Editing an antibody Fv against the ATP synthase epsilon chain

An exposed methionine, right after a histidine in a surface loop, is the landmark of this site on the ATP synthase epsilon chain from Clostridium kluyveri. The binder is an antibody Fv. All structures and effects on binding here are computer predictions, not measurements.

Target: MAEVLKLTILTPDREFYKGEVLEVITDSIQGNITILPGHMPLITTLKSTDTRIVEKSGKELKAFTSNGILEIKNNELKILCDVCEWPGEIDLKRAEEAKKRAEQRLAHKDGIDVKRAQLALNRALARINLLK

Starting Fv: VH: DVQLQESGPSLVKPSQTLSLTCSVTGDVSKVSDWSWIRKFPGNRLEYMGYVDILGGAYYNPSLKSRISITRDTSKNQYYLDLNSVTTEDTATYYCANYPLYYWGQGTLVTVSA VL: DIVLTQSPATLSVTPGNSVSLSCRASQSISLNLHWYQQKSHESPRLLIKYVSLLESGIPSRFRGRGRGTRFRLSINSVETEDFGMYFCQQSASMPLTFGGGTKLEIK

Backbone model:
């Protein structure tokens, strides 16, 4: 009986996080998900979001995680993302500027760019909301 | 916030199937996995199972052959079917999200001839 | 299944006094222990996650402590709105399980 998850979060550049955790909350393309010890095997695609973690110590962590993939199997939880950032790594001013640019593109109703503008808006909002 | 509401019959006869619906409104994007829990007379709570974002289901082994939990994501509705009920299945039934942070109001189901 | 045993079954208290409720697990569950309040004719309400993490909107008179197999919920200076049932619940292993509850009632 496992009482913890073994969480590893990777980007192409680094091992962003590795540790024993009690809970992970993140966001998939099909909705927000929570992973607890004993979760059934699952592989899914993630959206950019603030990923929340409760470590074995009870400490709560938050991080920006970009689009990626989540795999849970046998209490081993792996998250693979292109970009991951701790709160101290996030530049709020740049995130606010990115939000404004995405909002302006959406206001012009450029059909070809709507999907890309929505994704850019979601990434910016995830960074901004994490810091609030 | 997210709001959950159970609906279905309040009286079911023995040997029939108990069928309940959980309807979710509000900020539905915050919750993707759904659980059913029941509370027996005498305040005993039993976790029944959940359905995940891909429609896969976990069932409490105590209910394995009798239970089905399914979802219709387009309607934000989640369903419980419990087959071959007996009077021992009389309970208040709740829907909740998987980690049990948000609960519905509960619906009492009585199993009686 | 992990069995959670709550004691006492009933706790009578005069408003203004402090109380402590116990939850014991049949095996170690680390910090995977949560507390709920349920008043008559209401659904369970989450008070505390992971032993000590107070939910938003829950008064600070509620405090949790413990680790492993023994856990306590404390209520400092009980108010009349606090009377009702209290349940512990574990998330260390499926199926999720609940304690049998402690009824907090006016003395």
């Amino acid at each position: 009986m496992a009482e913890v998850l073994k969480l590893t979060i990777l980007t192409p550049d680094r091992e962003f996080y590795k540790g024993e955790v009690l809970e992970v909350i993140t966001d998939s393309i099909q909705g927000n998900i929570t992973i607890l010890p004993g979760h059934m095997p699952l592989i899914t695609t993630l959206k950019s979001t603030d990923t929340r973690i409760v470590e074995k110590s009870g400490k709560e962590l938050k991080a920006f995680t970009s689009n990626g993939i989540l795999e849970i199997k046998n209490n081993e939880l792996k998250i693979l993302c292109d970009v991951c950032e701790w709160p101290g790594e996030i530049d709020l001013k740049r995130a606010e500027e990115a939000k404004k640019r995405a909002e302006q593109r959406l206001a012009h109703k450029d059909g070809i760019d709507v999907k890309r503008a929505q994704l850019a808006l979601n990434r910016a909002l995830a960074r901004i909301n994490l810091l609030k | 916030d997210v709001q959950l509401q159970e609906s279905g019959p309040s009286l079911v006869k023995p040997s029939q199937t108990l069928s309940l619906t959980c309807s979710v409104t509000g900020d539905v994007s915050k919750v993707s996995d759904w659980s059913w829990i029941r509370k027996f007379p005498g305040n005993r709570l039993e976790y029944m199972g959940y359905v995940d974002i891909l429609g896969g289901a976990y069932y409490n082994p105590s209910l394995k052959s009798r239970i089905s939990i399914t979802r219709d994501t387009s309607k934000n509705q989640y369903y419980l079917d419990l087959n071959s009920v007996t009077t021992e299945d009389t309970a208040t039934y709740y829907c909740a999200n998987y980690p049990l942070y948000y609960w519905g109001q509960g619906t009492l189901v009585t199993v009686s001839a | 299944d992990i069995v959670l045993t709550q004691s006492p079954a009933t706790l009578s208290v005069t408003p203004g006094n402090s109380v402590s409720l116990s939850c014991r697990a049949s095996q170690s569950i680390s910090l995977n222990l949560h507390w709920y309040q349920q008043k008559s004719h209401e659904s369970p309400r989450l008070l505390i996650k992971y032993v000590s993490l107070l939910e938003s909107g829950i008064p600070s008179r509620f405090r949790g402590r413990g680790r492993g197999t023994r856990f306590r919920l404390s209520i400092n200076s009980v108010e009349t709105e606090d009377f009702g049932m209290y349940f512990c619940q574990q998330s260390a292993s499926m199926p999720l399980t609940f304690g049998g509850g402690t009824k907090l009632e006016i003395k």

Binder residues are marked HC (heavy chain) or LC (light chain) and numbered sequentially along each chain; unmarked residues are the target's. At the start, the heavy chain covers the stretch from Q30 to T44, including that methionine, M40, while the light chain faces mainly E3, L22, V54 and E60. Both reach E23. Each variant is made from the best design so far, the incumbent, and compared with it.

LC A92V, in CDR-L3, leaves predicted affinity about the same. Alanine rests against E3, and the larger valine also reaches A2, while HC D33 picks up a hydrogen bond to H39. These additions bring no clear gain, so the starting design stays.

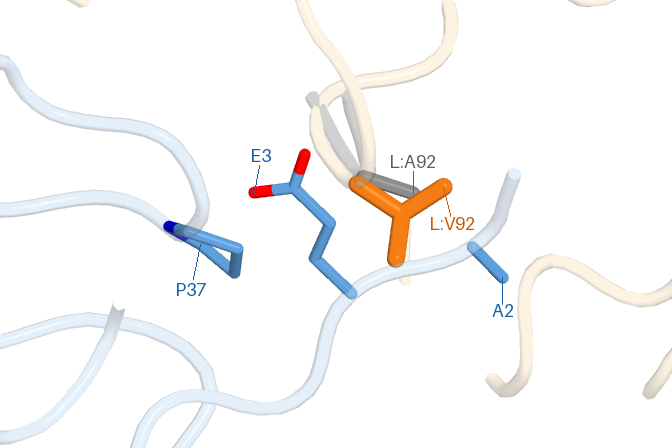
LC A92V beside A2, E3 and P37, with the old side chain gray, the new one orange and target residues blue. Only one of the repeated predictions is pictured each time, with dashes for its possible hydrogen bonds; a bond that most other predictions lack is treated as absent in the text.

LC L54S, in CDR-L2, is superior by the score and becomes the incumbent. Neither leucine nor serine keeps steady contact with the target, so the contacts don't explain the gain.

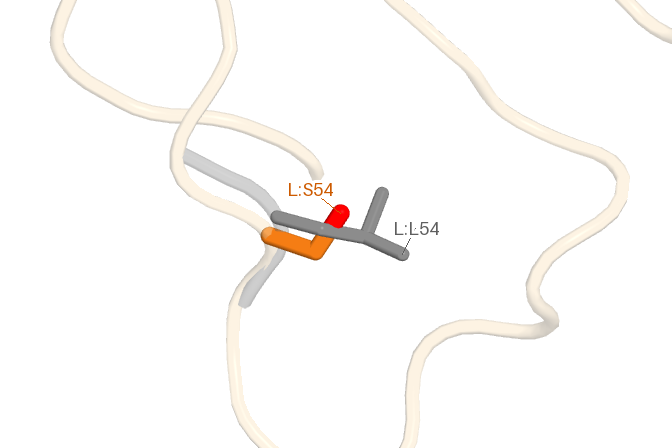
LC L54S, with no target residue near enough to draw.

With HC S29T and HC Y101S together, the modelled interface deteriorates sharply. The CDR-H1 serine shares a backbone hydrogen bond with N32, and the CDR-H3 tyrosine hydrogen-bonds to E23. A serine is probably too short to replace that tyrosine, but the variant cannot be placed reliably on the target, and neither edit can be singled out.

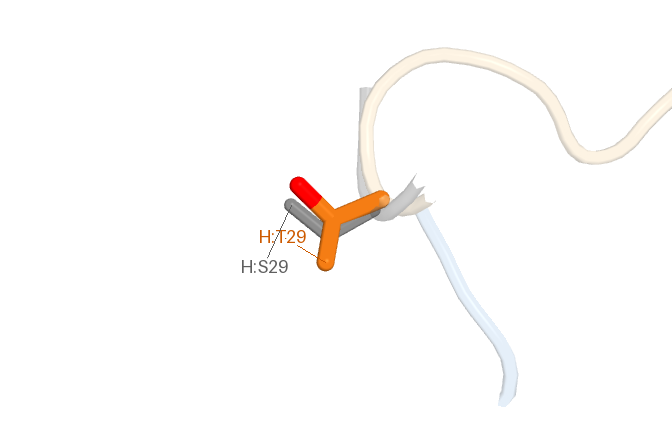
HC S29T overlaid on the earlier pose, with no target residue in range.

HC S32D, also in CDR-H1, is expected to reduce affinity greatly. The serine lies against G31 and bonds to the backbone of N32 through both its main chain and its hydroxyl. Aspartate yields no trustworthy pose, plausibly because a larger, charged group fits poorly so close to the target's backbone.

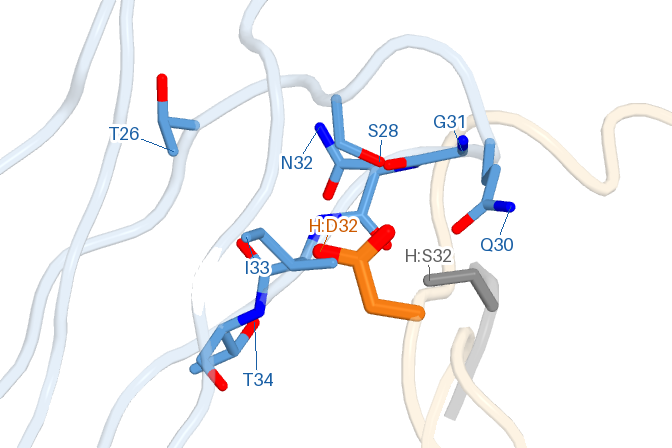
HC S32D overlaid on the earlier pose, near Q30, G31, N32 and I33.

The pair HC S29A and LC S91Q is far inferior by the score. HC S29 supplies the backbone bond to N32, while LC S91, in CDR-L3, only grazes L36 and P37. Glutamine might crowd that loop, but the placement is too uncertain to tell which edit does the harm.

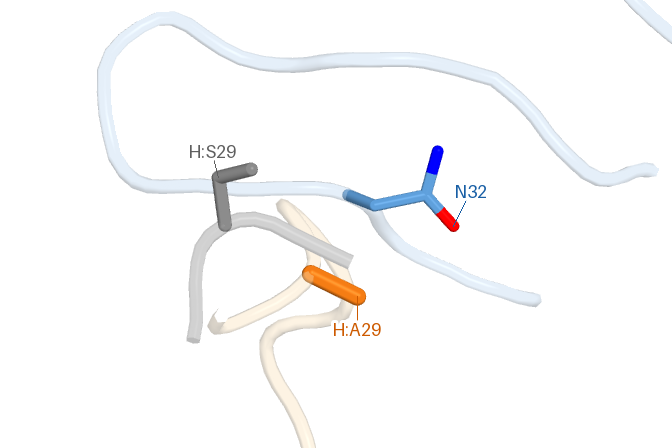
HC S29A overlaid on the earlier pose, near N32.

For HC Y98K, in CDR-H3, predicted affinity falls steeply. The tyrosine lies across T34, L36 and H39. Lysine trades that packing for hydrogen bonds to H39 and the backbone of T34, which apparently cannot make up for losing the ring.

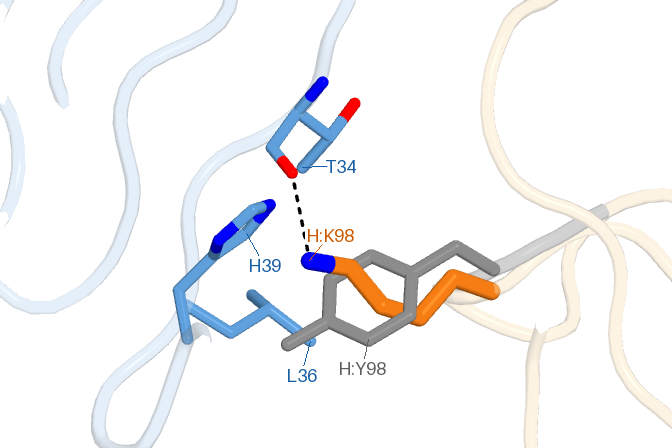
HC Y98K with T34, L36 and H39.

When HC I53V is combined with LC L31M, the modelled interface improves, and both edits are carried forward. In CDR-H2, valine keeps isoleucine's contacts with Q30, I33 and L42 but gives up T44. In CDR-L1, leucine packs against S57, whereas methionine only brushes L22, K56 and S57. Neither change obviously adds packing, so the gain is unexplained and belongs to the pair.

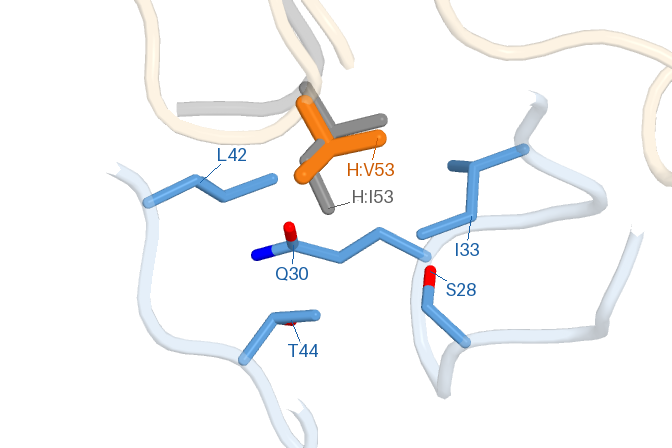
HC I53V with Q30, I33, L42 and T44.

HC V31I, in CDR-H1, is level with the incumbent by the score and is not kept. Both side chains just skim N32, so the extra carbon seems to find little to do.

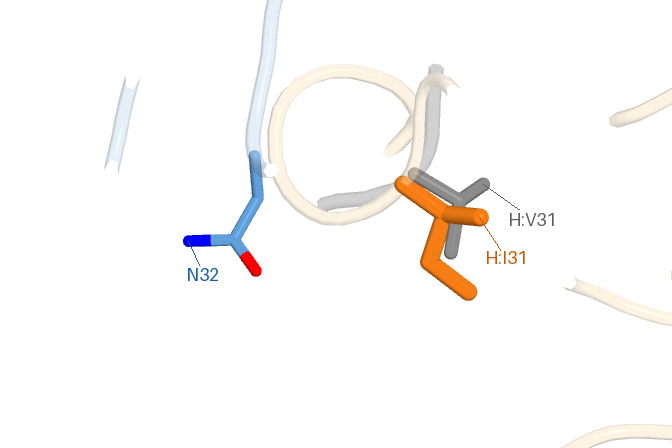
HC V31I next to N32.

HC Y98W is expected to reduce affinity by a wide margin. Tryptophan still covers T34 and L36 but loses H39. Being aromatic is evidently not enough, and tyrosine's shape or hydroxyl may matter too.

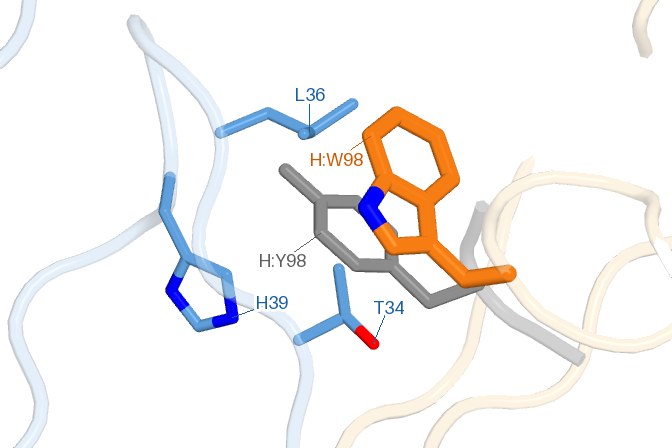
HC Y98W with T34, L36 and H39.

Under LC Y50R, in CDR-L2, the modelled interface deteriorates badly. Tyrosine packs against L22, E23 and V54 and hydrogen-bonds to E23. Arginine keeps V54 and forms salt bridges with E23 and E60, but leaves L22. Elsewhere, LC K49 comes close to the like-charged R52, and packing is lost between HC Y58 and M40, HC Y98 and T34, and HC Y101 and E23. The salt bridges appear to come at the cost of fit across the site.

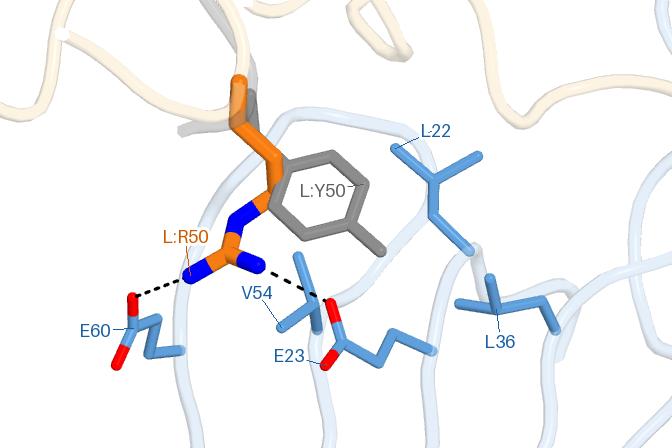
LC Y50R with L22, E23, V54 and E60.

HC D52E plus HC P99K is inferior by the score. In CDR-H2, the aspartate only lightly touches H39 and L42, and the longer glutamate packs against M40. In CDR-H3, proline sits on T34, while lysine turns to E23 and forms a salt bridge. HC L54 gains Q30, but HC Y58 loses M40 and HC Y101 loses both its packing and its hydrogen bond with E23. The new side chains may simply be displacing useful neighbours.

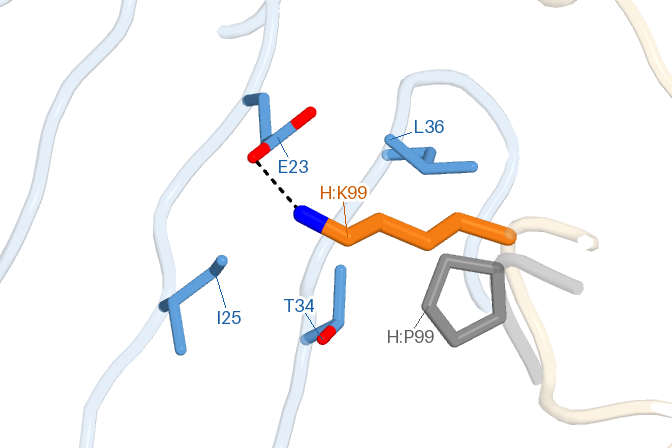
HC P99K with E23, I25, T34 and L36.

Together, HC S29E and HC Y50L are expected to reduce affinity. The glutamate makes no steady contact, so the backbone bond to N32 goes. In CDR-H2, leucine still packs against M40 but has no hydroxyl for tyrosine's bond to the M40 backbone, and HC Y98 slips off T34. Any of these losses could contribute.

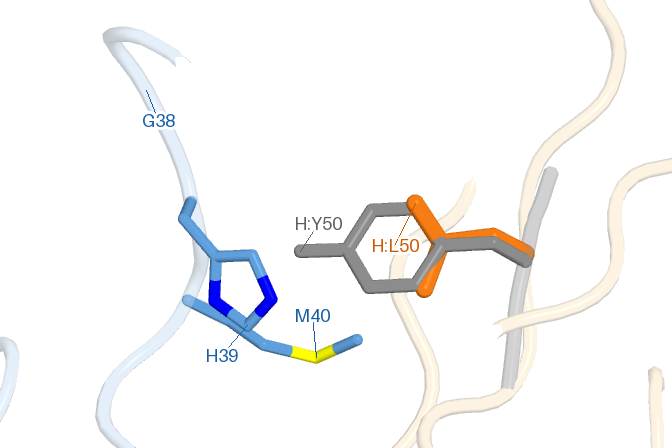
HC Y50L with G38, H39 and M40.

HC S29M, made alone, is far inferior by the score. The serine's backbone bond to N32 gives way to a complex with no dependable pose. That bond uses no side-chain atoms, so the contacts don't explain the drop directly; serine may help CDR-H1 hold its shape.

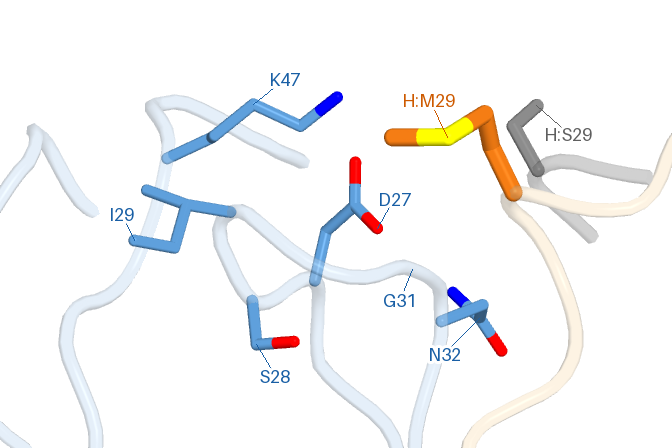
HC S29M overlaid on the earlier pose, near D27, S28, N32 and K47.

Pairing HC S29A with HC V31F brings a large fall in predicted affinity. The serine bonds to the N32 backbone and the valine just touches that residue, but the variant has no convincing placement. This fits a preference for serine at HC position 29, although the bulky phenylalanine could also be responsible.

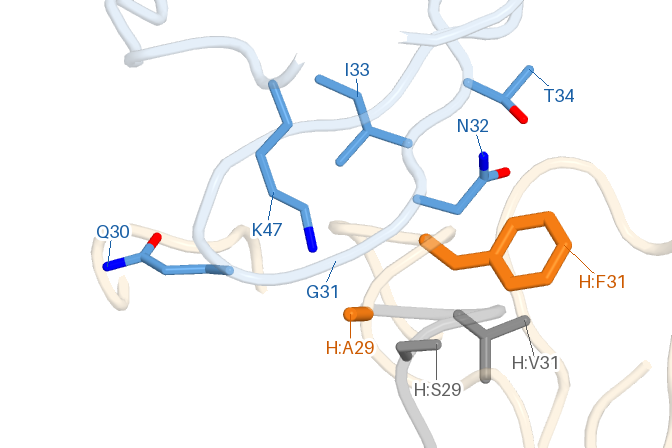
HC S29A and HC V31F overlaid on the earlier pose, near G31, N32, I33 and T34.

With HC Y98L, the modelled interface deteriorates severely. Leucine holds T34 but lets go of L36 and H39, and LC M94 loses G38. New packing of HC S32 on N32 and a salt bridge from LC K49 to E60 do not compensate. Like lysine and tryptophan, leucine fails to pack across all of T34, L36 and H39, which is probably what favors tyrosine.

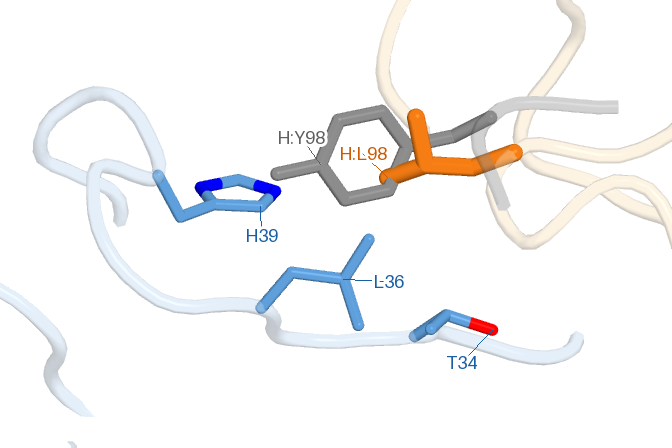
HC Y98L with T34, L36 and H39.

HC D33Q, in CDR-H1, is expected to enhance affinity and becomes the incumbent. Aspartate packs only against I33. Glutamine adds packing on T34 and hydrogen-bonds to both the T34 backbone and H39, likely because its longer, neutral amide can span the two. HC L54 also gains Q30 and HC Y98 bonds to the L36 backbone, although HC S32 loses its backbone-to-backbone bond with N32.

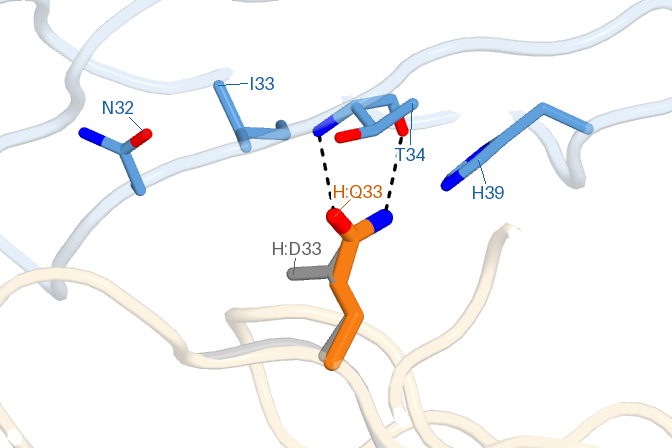
HC D33Q with N32, I33, T34 and H39.

That variant is the overall best, carrying HC D33Q, HC I53V, LC L31M and LC L54S. It is far superior to the start by the score, and its interface is predicted with confidence.

Final Fv: VH: DVQLQESGPSLVKPSQTLSLTCSVTGDVSKVSQWSWIRKFPGNRLEYMGYVDVLGGAYYNPSLKSRISITRDTSKNQYYLDLNSVTTEDTATYYCANYPLYYWGQGTLVTVSA VL: DIVLTQSPATLSVTPGNSVSLSCRASQSISMNLHWYQQKSHESPRLLIKYVSLSESGIPSRFRGRGRGTRFRLSINSVETEDFGMYFCQQSASMPLTFGGGTKLEIK

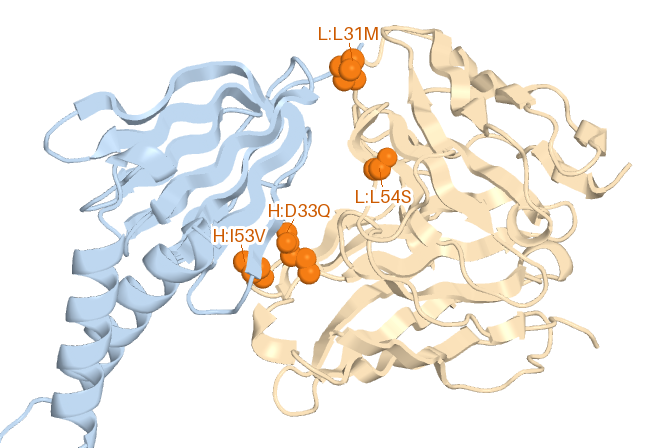
The whole final complex, with the target pale blue, the binder pale orange and the changed side chains as orange spheres.

For this target, the predictions favor a centre built on T34, L36 and H39, with tyrosine at HC position 98 to cover them and glutamine at HC position 33 to add hydrogen bonds. They also favor tyrosine at LC position 50, packing on L22 and V54 while bonding to E23. HC Y101 at E23, HC P99 at T34 and HC Y50 at M40 look worth keeping, though they are only ever changed in paired edits. Aliphatic side chains, HC V53 and HC L54, cover the hydrophobic patch of I33 and L42.

Near G31 and N32, the predictions favor serines at HC positions 29 and 32, even though HC S29 has no steady contact in the final model. Slightly more bulk at HC position 31 or LC position 92 buys nothing. Above all, they argue against trading well-packed residues for charged ones: even where a lysine or arginine finds a new hydrogen bond or salt bridge, the modelled interface ends up worse.